# Tuning a minibinder against a Pseudomonas DUF2591 protein

The starting design was a mostly helical, 90-residue minibinder set against a DUF2591 domain-containing protein from Pseudomonas.

Target: MPAHAPIQPEQSQALSGFVRIYLEELDGPALDWAVAQAAGIKVQIECPQYQNLTRAYRVTSRGLSLFQPSTDWAHAGPLLREYQVALNPEAHYGAEGTENSERWIANIYYSGGEQYTTEPARNELVALCRAVVVTKFGDWVSVPVELSVAPEAAYPSTDAVMP

Starting binder: NFEEFFEEYGLDFQQYMDIMRAQYKKAKGQLGYAQRMQAFAEVIKDQGKDVEEVMEAFEKSMTEYYAQKRQERREFYEENGLDFFRRRRQ

Predicted structure:
Amino acid sequence: MPAHAPIQPEQSQALSGFVRIYLEELDGPALDWAVAQAAGIKVQIECPQYQNLTRAYRVTSRGLSLFQPSTDWAHAGPLLREYQVALNPEAHYGAEGTENSERWIANIYYSGGEQYTTEPARNELVALCRAVVVTKFGDWVSVPVELSVAPEAAYPSTDAVMP
Amino acid sequence: NFEEFFEEYGLDFQQYMDIMRAQYKKAKGQLGYAQRMQAFAEVIKDQGKDVEEVMEAFEKSMTEYYAQKRQERREFYEENGLDFFRRRRQ
């Protein structure tokens, strides 16, 4: 199936149970779910009793297990190997020239031999996951609305870009 | 940048922020992207504008913004002898 072209222009608000999120805003459970879709991993969306966050769970013969490659290297490591993602700290200007920031970028090759470089992400797992997602879905990803809610959402900032 | 988009399209950014703050209190920290987009759509509609049209313009603006940022980083890396991008042989 074509990864980037088949997603019809969706309503950009939360219609039909899906919302379009720009790749650089994709994080947390929405990112984890999107990784599963890109990698062909079967997941189920659940909000277990006594939890306040809906997440993606991998469906196995033994039941459901949490799928969280954006926070768990055990889940991300096989993806790093499969997609041959290169991870690097972000370089920027510092006091003595160029130096690394605390943010991470990922480089990946995908269809047609094109290289994609993610925007700097808050850590290496988020960068890795976004690189995997872009190979299938490009810059705009439709995710289930219930996964786009964060348990510790930051206050909106007048200075922040809300892409 | 988001605030600048609001100004360009005649949208009330303060109204958006007020909606978001109210939602944050009700959500007990469960404010997410869908709620932010819903607040954005509400402001667009209150100004009598076509939600789909403005959202499409917003998505295009964001895509162009990040394309420009990627170009700027590529130039920075090349100027400093860093390996940021590798494009296939043209």

Binder helix 4 ran from target R20 and W140 past Y22 and E119 to A91 and Y93. A short strand and helix 3 met the backbone of target A150 and S148, while the binder's tail lay beside target Q115. The structures were computed and every binding outcome was inferred from them, with nothing measured.

Residues belong to the binder unless marked as the target's, and "the parent" means the best design so far.

## Helix 4 and its flanks

The first variant combined Y16H, F58L and R70V. Y16 had grazed target M162, F58 had rested on target P163, and R70 had made a hydrogen bond to target Y116 and a salt bridge to target D139. Predicted affinity fell sharply, and no reliable pose emerged. One possible cause was that valine cannot replace arginine's polar contacts.

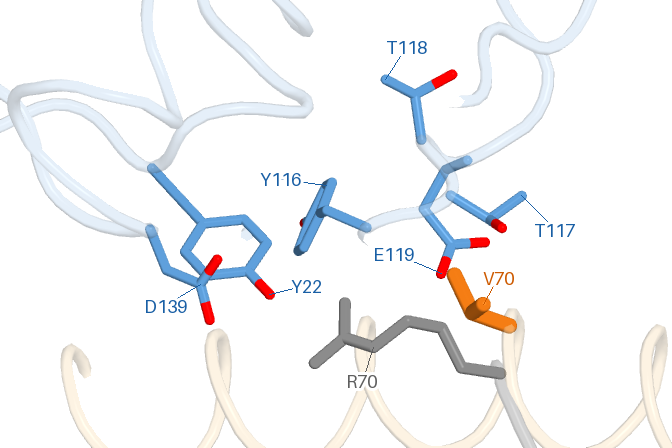
R70V overlaid on the parent's pose near target Y116 and D139, with the old side chain gray, the new one orange and target residues blue. These views use one predicted model apiece and draw its polar contacts as dashes; the text follows the consensus of the predictions, so the two can differ.

Next came L31H, Y66I and R87K. L31 had paired backbones with target A150, Y66 had lain against target Y22, E24 and E119, and R87 had formed a salt bridge with target E114. This variant was predicted to bind far worse. Its placement was uncertain, though losing the broad ring of Y66 may have contributed.

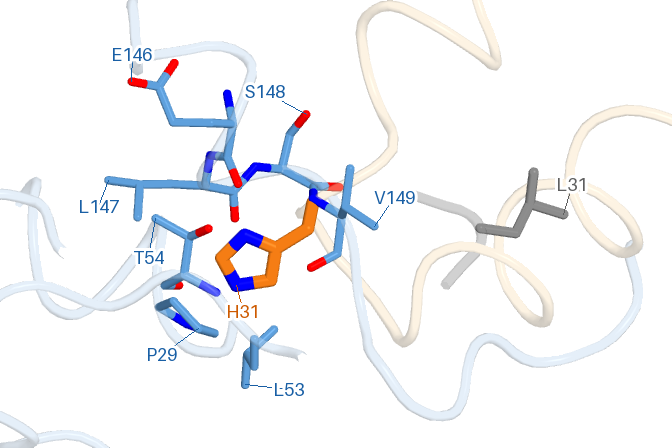
L31H overlaid on the parent's pose near target L147, S148 and V149.

A41L, M55Y and N80I replaced an alanine with no lasting contact, a methionine brushing target Q13, and an asparagine against target Y93 and T98. Predicted binding was reduced. Without a dependable pose, the cause stayed unclear.

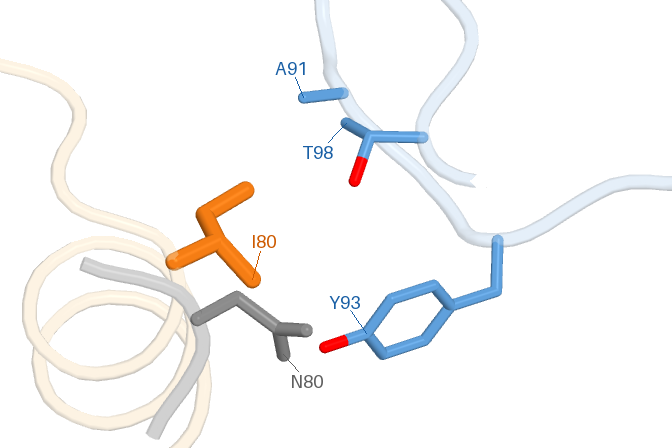
N80I beside target A91, Y93 and T98.

## Helix 3, helix 4 and the tail

Q35Y was tried with R86T and R87G. Q35 had lacked a steady partner, the R86 backbone had hydrogen-bonded to target Q115, and R87 had paired with target E114. Predicted affinity rose, making this the parent. Y35 settled against target L15 and V149, T86 skimmed target N88, and G87 held no contact. In the shifted pose, the F85 backbone bonded to target N88 and N107, and R70 to the backbone of target T117. Either the added hydrophobic packing or the repositioned tail could have helped.

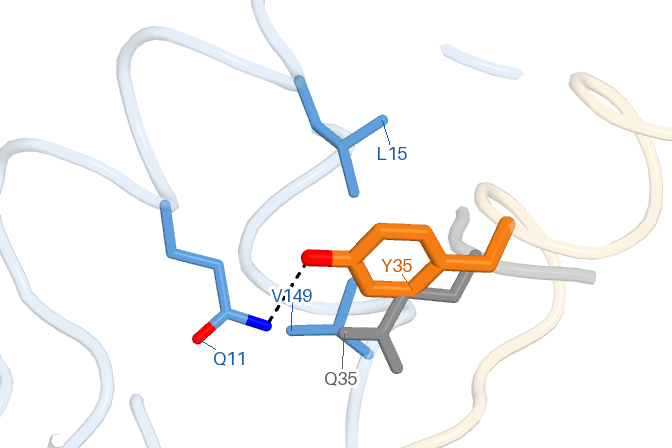
Q35Y beside target Q11, L15 and V149.

A27S and Y77R changed a noncontacting alanine and a tyrosine that had leaned on target A91 and hydrogen-bonded to its backbone. The pair was predicted to be very harmful. S27 found no partner, R77 only grazed target E90 and A91, and F76 lost target A91 and H92. The tyrosine had probably seated this end of helix 4.

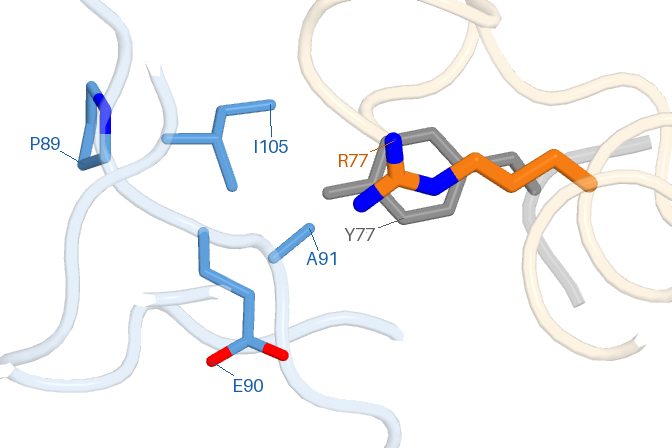
Y77R near target P89, E90 and A91.

Of the positions in V43I, S61Q and F85R, only F85 had engaged the target, packing against target N107 and Q115 besides making its backbone bonds. The variant was predicted to bind more weakly. R85 added a hydrogen bond to target Q115 but lost the one to target N88, while Y66 and F76 shed some packing. The new bond apparently did not offset those losses.

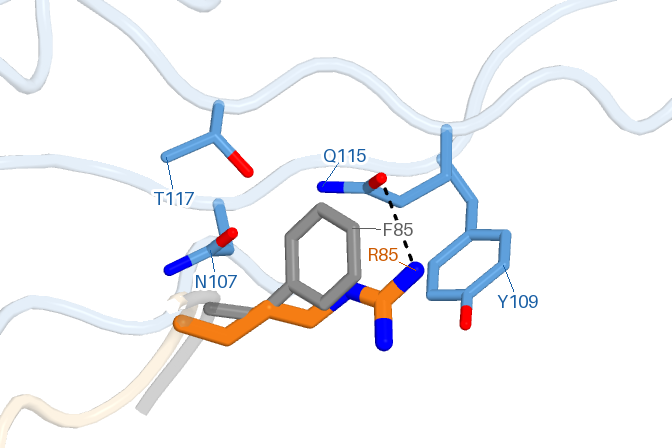
F85R beside target N107 and Q115.

Another variant carried N1Q, F2M and Y35D. N1 had been free, F2 had brushed the target's C-terminus, and Y35 had covered target L15 and V149. Predicted binding was essentially unchanged, and the parent stayed. M2 packed against target M162 while D35 lost contact, suggesting that the Y35 packing was dispensable or compensated elsewhere.

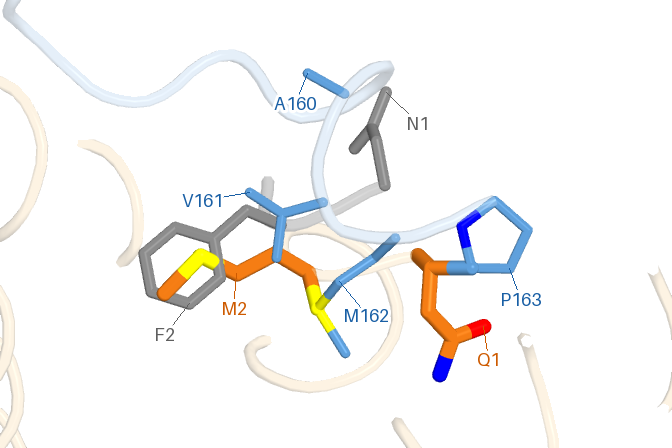
F2M and N1Q near target A160 through P163.

Y33K came with T63L. Y33 had sat on target V19 and I21 and paired backbones with target S148, and T63 had hydrogen-bonded to target W140. Predicted affinity dropped steeply. K33 kept target V19 and reached the backbone of target P163 but lost its other partners, while L63 merely grazed target D139 and W140. Lysine likely covered the hydrophobic patch poorly, and leucine lacked threonine's hydroxyl.

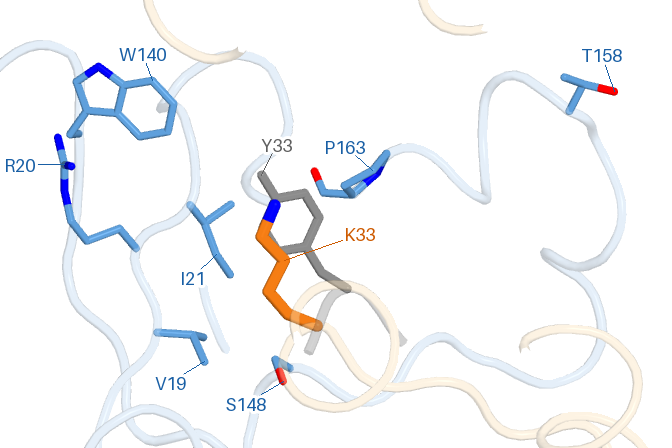
Y33K among target V19, I21, S148 and P163.

R36L, Y66N and F85H followed. R36 had brushed target T158, Y66 had supplemented its packing with a hydrogen bond to target E25, and F85 had contacted target N88, N107 and Q115. The combination was predicted to bind worse. L36 lost contact, N66 kept only target Y22, and H85 hydrogen-bonded to target N107 and T117. Shrinking residue 66 may have cost more than those bonds returned.

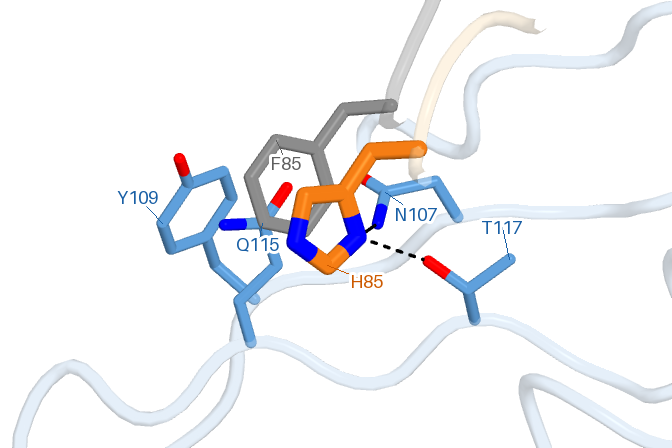
F85H beside target N107, Q115 and T117.

R73M and F84L altered neighboring contacts. R73 had packed against target I105 and P120, bonded to the backbone of target T118 and formed a salt bridge with target E119, while F84 had rested on target T117. Predicted binding was greatly reduced, with no trustworthy pose. Removing the positive charge facing target E119 was a plausible cause, as was losing the ring.

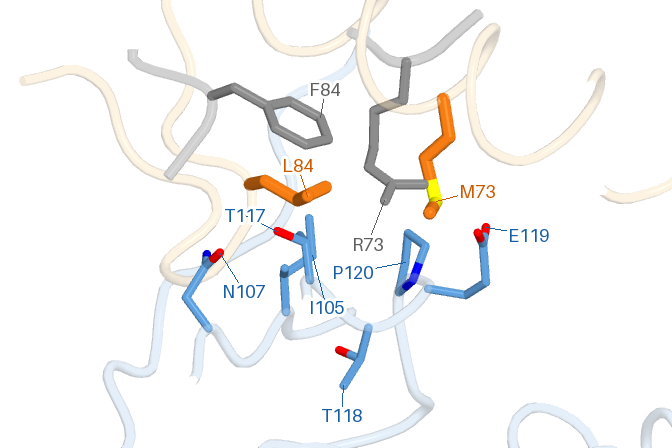
R73M and F84L overlaid on the parent's pose near target I105, T117 and E119.

F85I and R88Q replaced the phenylalanine by target N88, N107 and Q115 and an arginine with no stable partner. This variant was predicted to bind more tightly and became the parent. I85 kept only packing against target N107, and Q88 stayed free. The pose shifted, however, bonding Y33 to the backbone of target R20 and pairing the backbones of A34 and target S148, so the benefit may have been indirect.

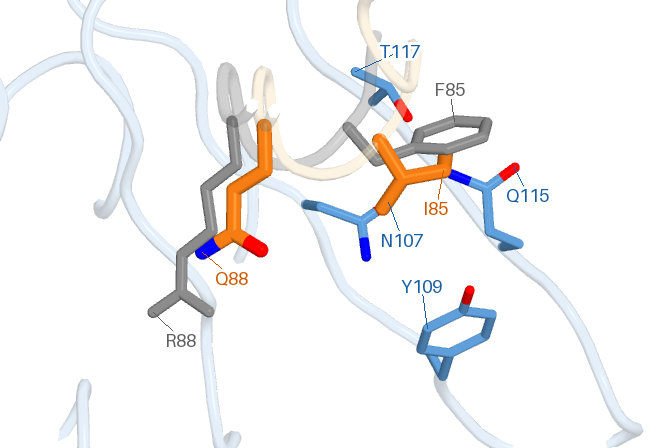
F85I and R88Q with target N107, Y109, Q115 and T117.

## The central contacts of helices 3 and 4

A34R and A41I enlarged two alanines, the first paired with target S148 and the second out of contact. Predicted affinity fell. R34 met target V145 and I41 met target Q13, but the backbone bond at 34 disappeared and Y35 left target V149. Extra bulk probably disturbed the seating of helix 3.

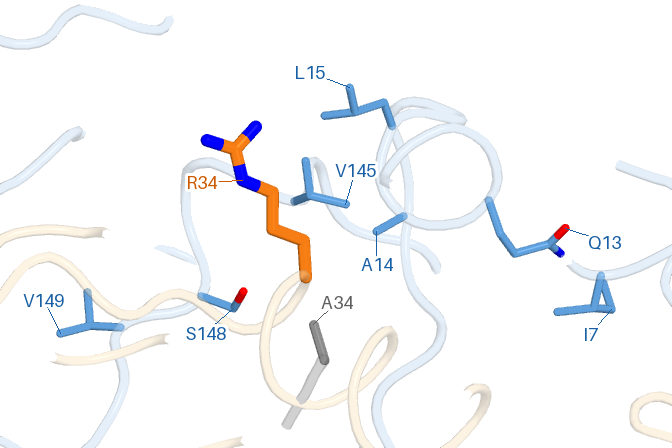
A34R near target V145, S148 and V149.

R36K was combined with E59K. R36 had grazed target A160, while E59 had lain against target W140 and formed a salt bridge with target R20. Much weaker binding was predicted. K36 held no contact, and in the altered pose K59 sat by target S111 and G112, pairing with target E114. Repulsion from target R20 was the likely trigger.

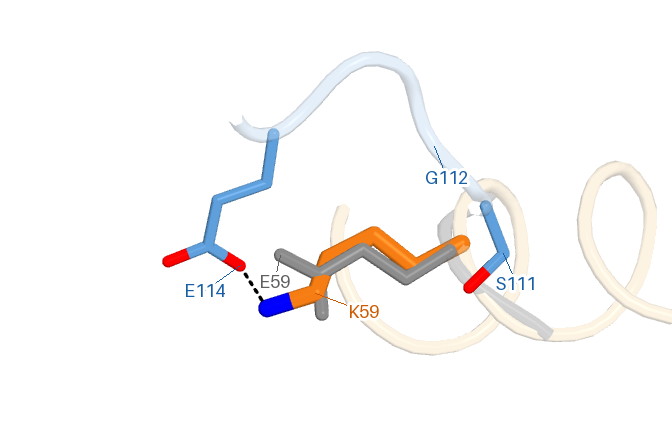
E59K near target S111, G112 and E114, with the parent overlaid on the new pose.

Y66R and Y77F replaced one tyrosine contacting target Y22, E24, E25 and E119 and another bonded to target A91. Together they were predicted to be severely harmful, and the binder could not be placed reliably. Arginine may have been a poor substitute for a ring despite the nearby acids, or the Y77 hydroxyl may have mattered.

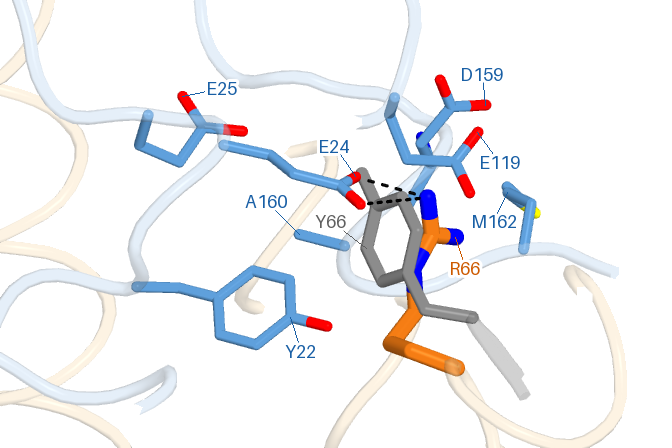
Y66R among target Y22, E24, E25 and E119.

## Around the target's C-terminal stretch

M20V and A27N changed two helix 2 residues that had made no steady contact. Predicted binding was improved, and both were carried forward. V20 packed against target P156, while N27 remained free. L31 paired with the backbone of target A150, A34 met target V145 and F58 met target P163, although R70 lost target Y116. A better fit along this stretch seemed likely, but neither change was tested alone.

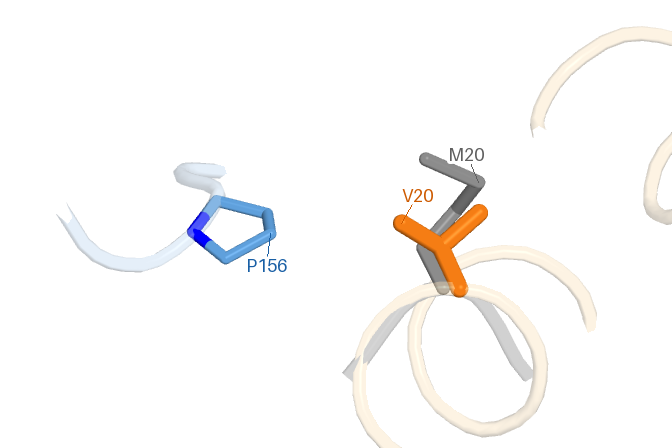
M20V beside target P156, with the earlier binder overlaid on the new pose.

G29N and R36I were made on that parent, where G29 had skimmed target A150 through E152, and R36 had packed against target P163 and bonded to its backbone. The changes were predicted to be harmful. N29 grazed target E152, I36 lost contact, F58 left target P163 and Y33 left target R20. Arginine's reach and polar tip may have held the target's terminus in place.

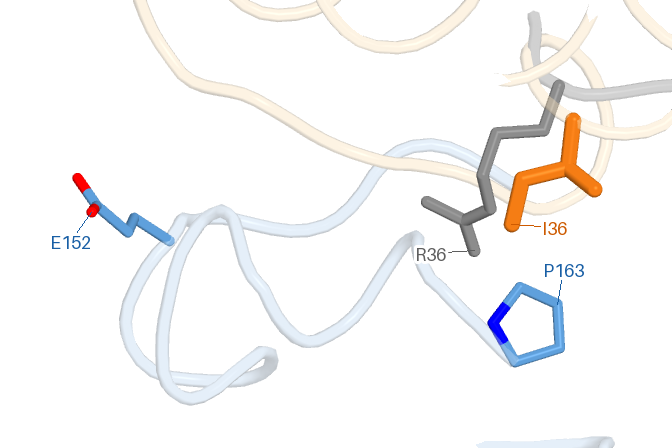
R36I with target E152 and P163.

Q38A and R89P replaced a glutamine without a partner and an arginine just touching target T98. They were predicted to be harmless but were not kept. A38 brushed target L15 and P89 made no lasting contact, consistent with both being peripheral.

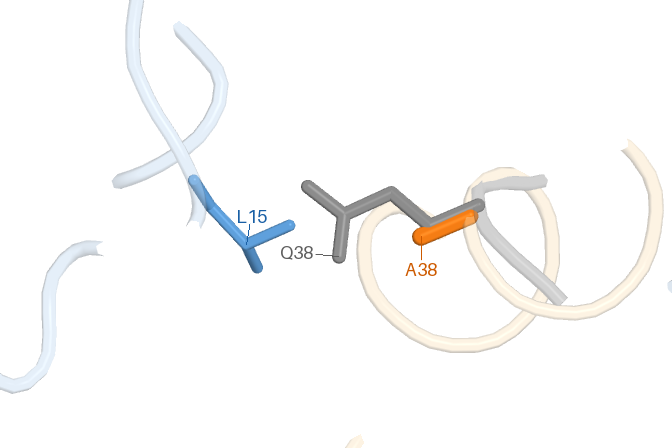
Q38A near target L15.

F2M returned alongside V20L. F2 had rested on target M162 and P163, and V20 on target P156. Predicted affinity held about level, so the parent stayed. M2 packed against target V161 and M162, while L20 only grazed target P156. New packing between Y16 and target V161 may have balanced losses at F58, M62 and Y65.

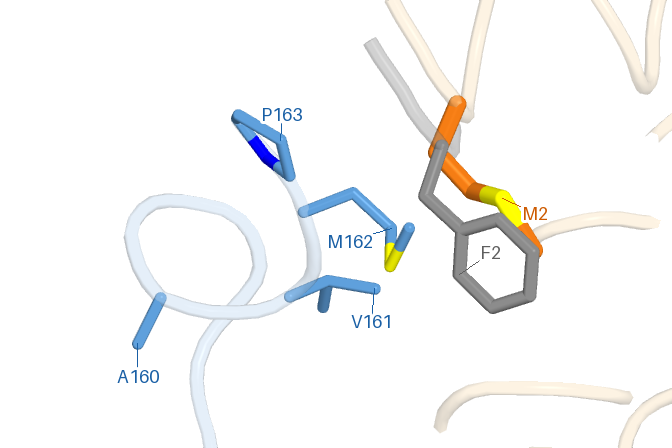
F2M beside target V161, M162 and P163.

## The whole interface

The best design carried M20V, A27N, Q35Y, F85I, R86T, R87G and R88Q. It was predicted to bind far better than the start, with a confidently modelled interface.

Final binder: NFEEFFEEYGLDFQQYMDIVRAQYKKNKGQLGYAYRMQAFAEVIKDQGKDVEEVMEAFEKSMTEYYAQKRQERREFYEENGLDFITGQRQ

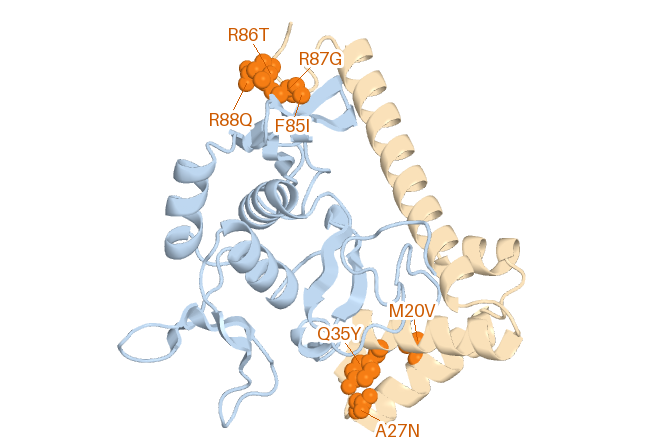
The final complex, with the target pale blue, the binder pale orange and side chains that differ from the start as orange spheres.

Because changes came in groups, preferences at single positions remained inferences. Along helix 4, the predictions favored an acid at 59 facing target R20, a hydroxyl at 63 for target W140, arginines at 70 and 73 near target E119, and tyrosines at 66 and 77 against target Y22 and A91. On helix 3, they favored tyrosine at 33 over target V19 and I21, a small residue at 34, and arginine at 36 for target P163. Compact hydrophobic side chains suited 20 and 85, while 2, 20, 35, 38 and 89 tolerated substitution.

The predictions argued against reversing the charge at 59, removing those arginines, crowding helix 3, putting polar side chains at 85, or trading the tyrosines at 33, 66 and 77 for charged or smaller residues.